A binder at this site on methylated-DNA--protein-cysteine methyltransferase faces a mixed chemical surface. Nonpolar side chains from loops and helices lie among acidic and basic ones, and covering the former risks stripping water from the latter. The binder here is a nanobody. All structures are computed models, and every outcome is a prediction drawn from them rather than a measurement.

Target sequence: MPKDTFKNSNLSFSEHIYQLLLDVPKGKITTYSALAAAANSRAVRAVGSAMRKNPYPIIVPCHRVIKSNGQIGDYALGGKAIKAKLLQLEGIEVVDGQVQNLAAVLFDFSNR

Starting nanobody: QVQLVESGGGLVQAGGSLRLSCAASGFTSSISVTAWYRQAPGKQRELVAAIFSDGDTFYADFVKGRFTISRGNAKNTVYLQMNSLSVEDTAVYYCATRARVSIGRSGEYWGQGTQVTVSS

Folding the sequences together gives this model.
């Protein structure tokens, strides 16, 4: 039973990324590069891998992580269509895989 | 003092039904989402269903309309109604919540799990 798995003091890179992602609320999004930067890392591809391997989708909100150009990208749980649906349920407008009004919905890790 | 308690698991014959409960206590702030996950022996943990504070729901594709997630009238209990169960549904079922800790921050909380065993 993985109670507080992502709060263990011996965190892997993925676990660190999941903890940062837990701060991104419903109705906001972040990017792979912003998450990497928040973890003091340049390993953007490793962030992508962590998103694909997320054992707790929804609670750890990997659907809120998109590309810097506003494209939503892939989603391990049912692909781009499901990711777009989850974002739309959260009030984020997505048209043809593109997040609308990107600047208005980006989460700022520095204001935590 | 914050606690999530799953209940309602057990042994059931294929084709049968179970209703799981996730009771939350000790929370002083609103719960934004509650989700059910499951893990079968030798398999990765997978999302089953989620319910948001505004009532929106999400179901994994394998549910195929067989399960329904809902919130009780008191709003401190979330249910997973599981119908048309098959042996592939045998697993430990976990509930989890995300609740506001402070302005702009959330915490996550997990139950201990309840065993569901579906016999043929």

Residues are numbered sequentially along each chain, not by an antibody scheme. Initially, the binder's Val33, Ala35, Tyr37 and Leu47 meet the target loop from Tyr56 to Ile59. CDR2 reaches target Lys26 and the helical residues Ile82, Leu86 and Leu89, while CDR3 lies beside target Leu22. Each variant is made from the best design so far and judged against it.

Val33→Tyr + Thr57→Trp, in CDR1 and CDR2, ranks far worse than the start. Val33 originally rests on target Ile59, and Thr57 grazes target Leu89. The variant cannot be placed reliably, so its contacts are unknown, although the large rings may simply not fit.

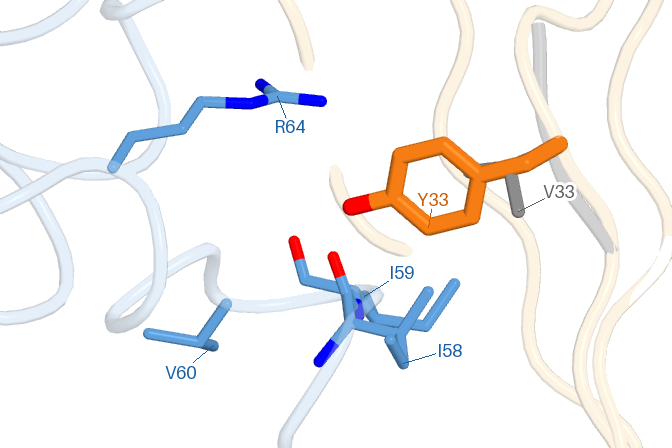
Val33→Tyr, laid onto the earlier pose near target Ile58, Ile59 and Arg64, with the old side chain gray, the new one orange and target residues blue. In every panel, a dashed line is a polar contact in that particular model; the discussion ignores those that don't recur across predictions.

Ala96→Val + Ser106→Met, both in CDR3, is predicted to destabilize the complex. Ala96 lightly touches target Ile59, and Ser106 skims target Leu22 and Asp23. Both swaps add bulk, but the model again finds no trustworthy pose, leaving the cause unresolved.

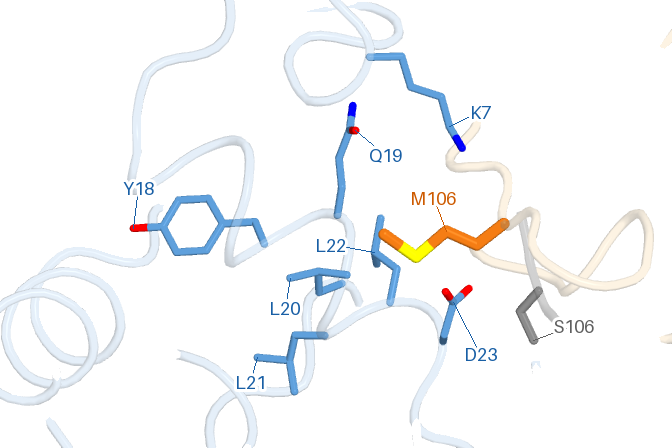
Ser106→Met, laid onto the earlier pose beside target Gln19, Leu22 and Asp23.

Arg98→Ala + Glu108→Met, also in CDR3, is predicted to stabilize the complex greatly. Alanine gives up arginine's packing and hydrogen bond with target Leu22, but removes a positive charge near target Arg64. Where Glu108 made only glancing contact, methionine settles against target Phe6, Leu22, Tyr56 and Ile59. Relief of repulsion and better nonpolar burial may both contribute, and both swaps are carried forward.

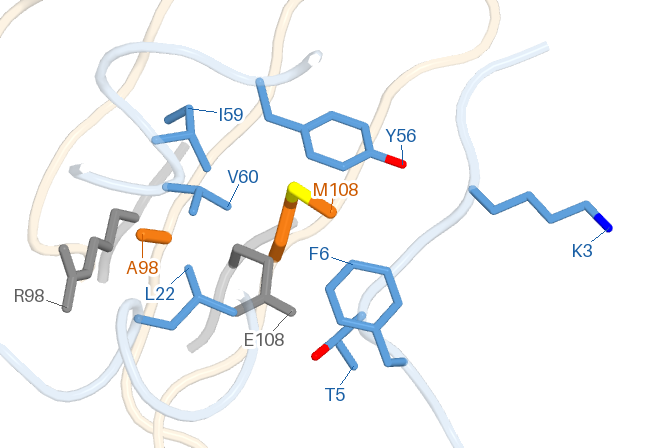
Arg98→Ala and Glu108→Met with target Phe6, Leu22, Tyr56 and Ile59.

With Phe58→Val + Gly104→Gln + Met108→Phe, the design ranks far worse. In CDR2, Phe58 spans target Ile58, Ile82 and Leu86, whereas valine reaches only Leu86. In CDR3, Gln104 gains a hydrogen bond to the backbone of target Arg112, and Phe108 adds contacts with target Asp4 and Thr5 but loses Leu22. The lost packing plausibly outweighs these gains, though no single swap can be blamed.

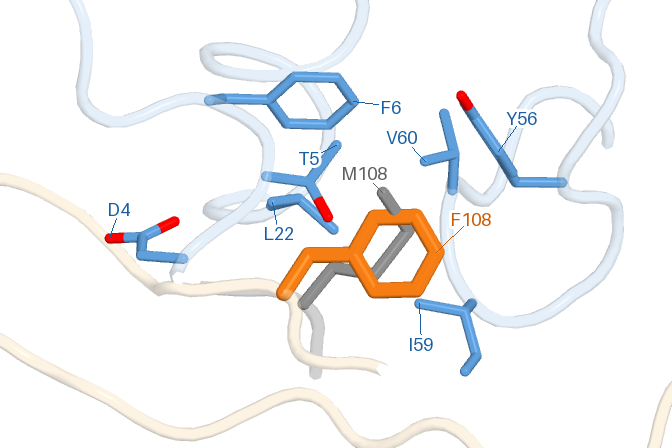
Met108→Phe among target Thr5, Phe6, Leu22, Tyr56 and Ile59.

Phe52→Lys makes binding less likely, by the model. The CDR2 ring lies against target Lys26 and Ile58. Lysine trades that packing for a salt bridge to target Glu90, which also brings its charge near target Arg64, and the binder's Asp56 loses its salt bridge to target Lys26. The new ion pair apparently does not repay these costs.

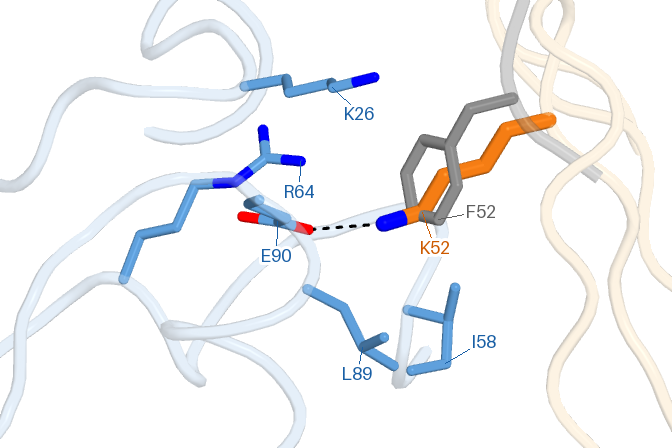
Phe52→Lys with target Lys26, Ile58, Arg64 and Glu90.

Gly104→His + Ser106→Tyr + Tyr109→Asn leaves the ranking essentially unchanged and is not kept. Within CDR3, His104 engages target Asn111 and Arg112, and Tyr106 lies over target Leu22 and Asp23. Asn109, however, loses tyrosine's contact with target Asp4, and the hydrogen bond from position 106 to target Gln19 disappears. Gains and losses may cancel.

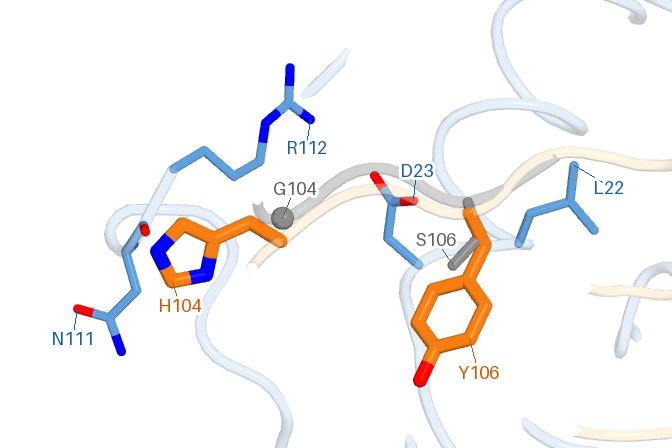
Ser106→Tyr and Gly104→His near target Leu22, Asp23, Asn111 and Arg112.

Phe52→Val ranks worse than the best design so far. Valine hardly reaches target Lys26 and no longer meets Ile58, while the binder's Asp56 loses packing against target Lys26 and Leu89. Since this swap adds no charge, it suggests that position 52 needs reach as well as nonpolar character.

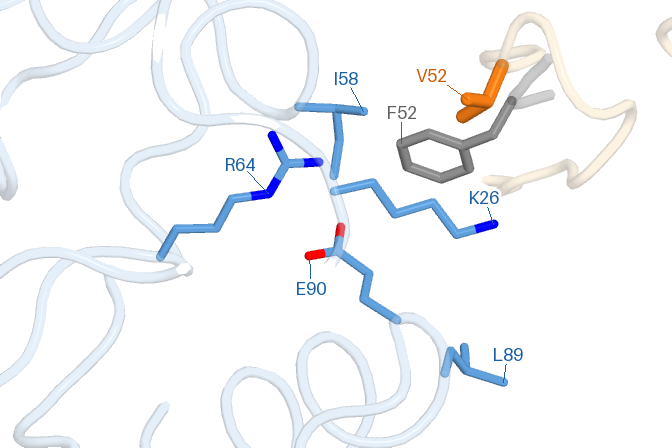
Phe52→Val beside target Lys26, Ile58 and Leu89.

Phe58→Arg is predicted to destabilize the complex severely. Arginine leans on target Leu89, abandoning the Ile58, Ile82 and Leu86 cluster covered by the ring. This lone swap shows that the binder's position 58 matters in the model, probably because a charged group is a poor cover for aliphatic side chains.

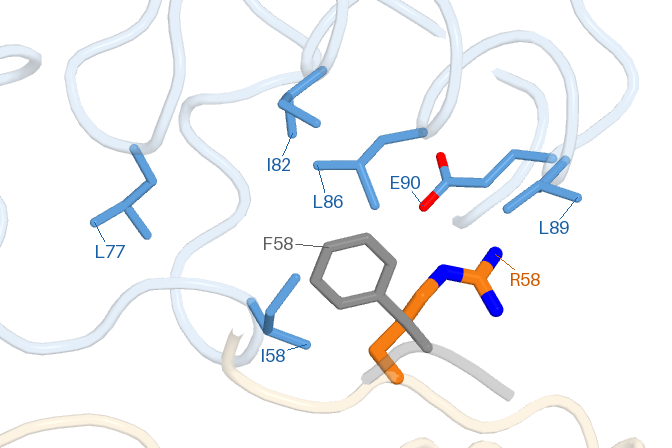
Phe58→Arg with target Ile58, Ile82, Leu86 and Leu89.

Asp54→Glu + Phe58→Met + Gly104→Asp is less likely to bind, according to the model. Glu54 in CDR2 preserves the salt bridge to target Lys26, and Asp104 stays as peripheral as glycine. Met58 retains target Leu86 but loses Ile58 and Ile82. A flexible chain seems an incomplete substitute for the ring, although the accompanying swaps cloud the comparison.

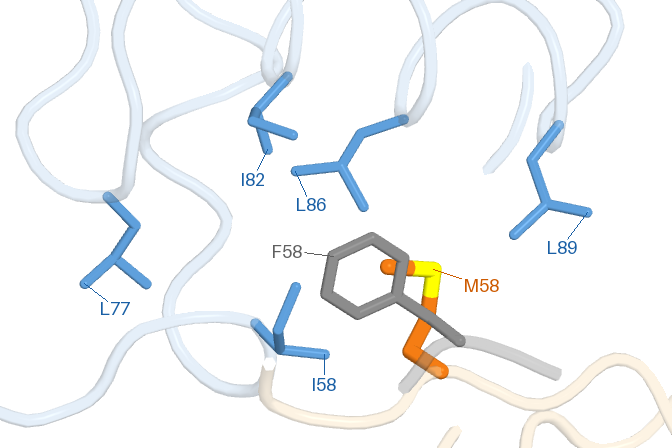
Phe58→Met near target Ile58, Ile82 and Leu86.

For Asp56→Asn + Phe58→Gln + Arg105→Lys, the prediction is a much less stable complex. Neutral Asn56 forfeits the salt bridge to target Lys26, and polar Gln58 merely brushes target Ile82. In CDR3, Lys105 escapes the like charge of target Arg112 but loses the salt bridge to target Asp23. Ionic and nonpolar contacts fall away together, and either loss could contribute.

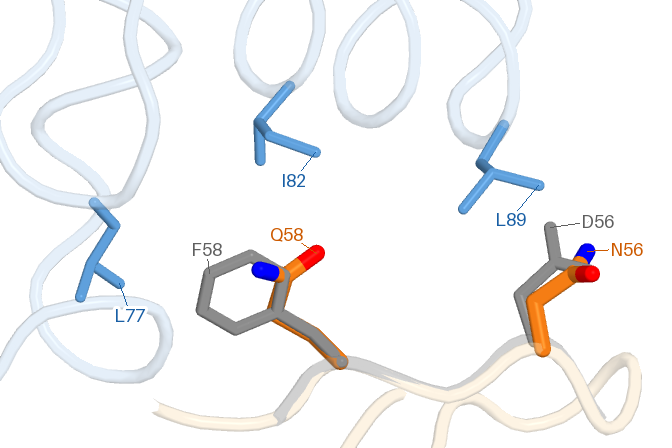
Phe58→Gln and Asp56→Asn near target Leu77, Ile82 and Leu89, with the old binder laid onto the new pose.

Phe58→Gly + Ala96→Gly + Gly104→Ser ranks far worse. Without a side chain, position 58 has no lasting target contact, and position 96 slips from packing against target Ile59 to grazing it. Ser104 adds no contact. Uncovered nonpolar surface is a likely cause, perhaps compounded by the flexibility of the new glycines.

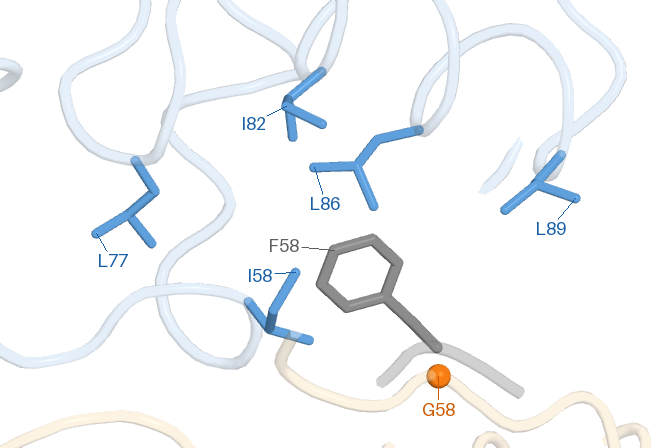
Phe58→Gly opposite target Ile58, Ile82 and Leu86.

Ala50→Met, in CDR2, makes modeled binding much less likely. Alanine scarcely touches target Ile58, whereas methionine packs against it, and elsewhere the binder's Trp110 loses a backbone hydrogen bond to target Asp4. These contacts do not explain so large a decline; crowding is one possibility.

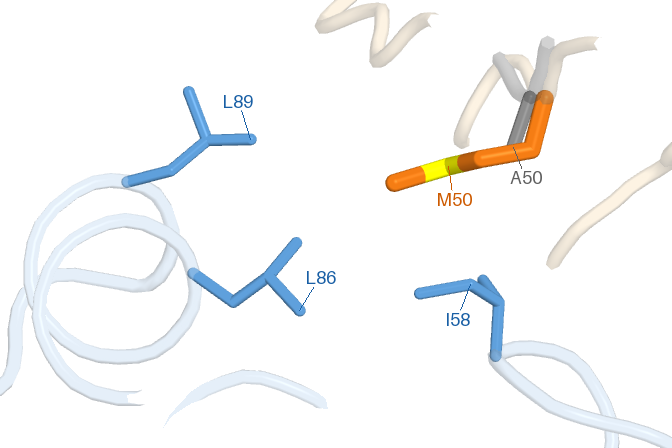
Ala50→Met with target Ile58, Leu86 and Leu89.

Thr97→Lys + Ala98→Val, in CDR3, is predicted to be strongly destabilizing. Lys97, like threonine, only skims target Ile59. Val98 presses more closely on that residue than alanine does, but the binder's Tyr37 loses its packing on target Pro57. Added bulk may disturb the fit against this loop, or the new charge may be unfavorable.

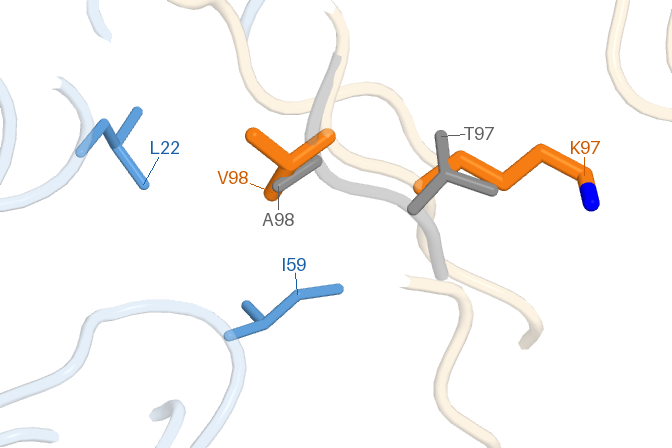
Ala98→Val and Thr97→Lys beside target Leu22 and Ile59.

Phe52→Trp is predicted to stabilize the complex and is carried forward. The indole keeps phenylalanine's contacts with target Lys26 and Ile58 and extends to Leu89. Taken with the lysine and valine results, this suggests that a broad aromatic face suits the position, spanning the hydrocarbon stem of the target's lysine and its nonpolar neighbors.

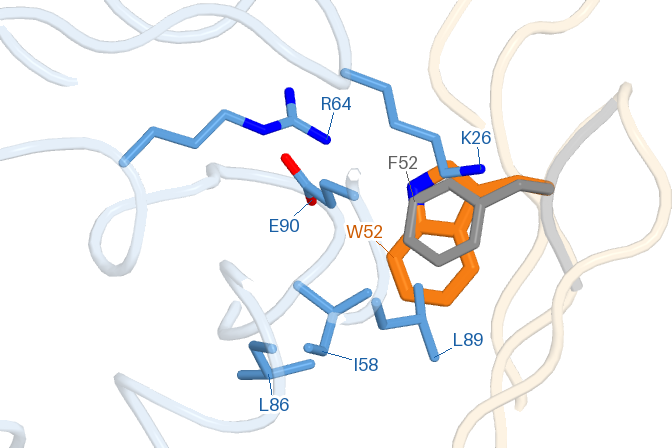
Phe52→Trp among target Lys26, Ile58 and Leu89.

Ser29→Tyr + Gly104→Thr + Gly107→Arg ranks better and becomes the best design so far. Both CDR3 glycines had only marginal contacts. Thr104 now rests on target Arg112, while Arg107 lies against target Asp4 and Gln19 and forms a salt bridge with the aspartate. Position 29, in CDR1, has no persistent contact before or after. The CDR3 swaps are thus the likelier contributors, but neither is tested alone.

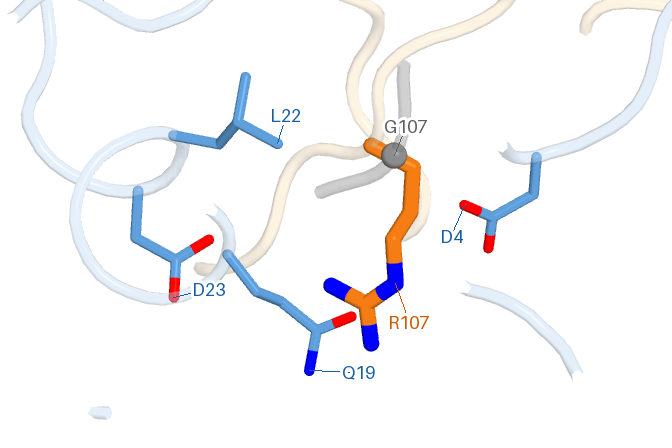
Gly107→Arg with target Asp4, Gln19, Leu22 and Asp23.

Met108→Glu lowers the modeled likelihood of binding and is not kept. Methionine contacts target Thr5, Phe6, Leu22, Tyr56, Ile59 and Val60, while glutamate keeps only Leu22 and loses the backbone hydrogen bonding to Thr5. This reversal isolates a benefit of methionine, probably because a carboxylate is costly to bury among nonpolar groups. It does not establish how much Arg98→Ala contributes.

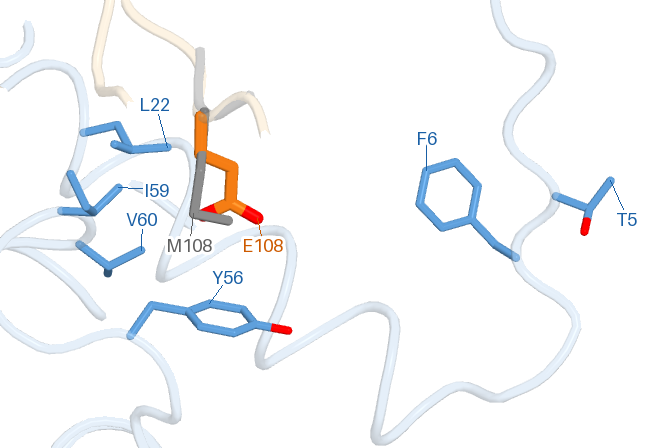
Met108→Glu among target Thr5, Phe6, Leu22, Tyr56, Ile59 and Val60.

The best design overall carries Ser29→Tyr + Phe52→Trp + Arg98→Ala + Gly104→Thr + Gly107→Arg + Glu108→Met. It ranks far better than the start, and its interface is predicted with confidence.

Final nanobody: QVQLVESGGGLVQAGGSLRLSCAASGFTYSISVTAWYRQAPGKQRELVAAIWSDGDTFYADFVKGRFTISRGNAKNTVYLQMNSLSVEDTAVYYCATAARVSITRSRMYWGQGTQVTVSS

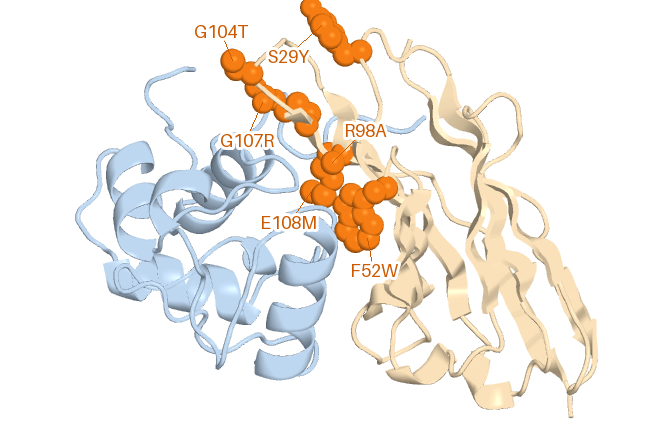
The whole final complex, with the target pale blue, the binder pale orange and side chains that differ from the start as orange spheres.

Against this target, the predictions favor a binder with well-fitted nonpolar side chains: methionine at 108 for the patch around target Phe6, Leu22 and Tyr56, phenylalanine at 58 for target Ile82 and Leu86, and tryptophan at 52 across target Lys26, Ile58 and Leu89. The binder's Val33, Ala35, Tyr37 and Leu47 continue to hold the target's Tyr56 to Ile59 loop. Around this core, the favored design pairs charges, with binder Asp54 and Asp56 facing target Lys26 and binder Arg107 facing target Asp4.

The predictions also favor keeping alanine at binder position 50 and, less certainly because those swaps came in combinations, at 96 and 98. They disfavor shrinking the rings at 52 and 58, placing charge at 52, 58 or 108, and adding bulk beside target Ile58 and Ile59 at the binder's small residues, where a new contact can accompany a much worse ranking.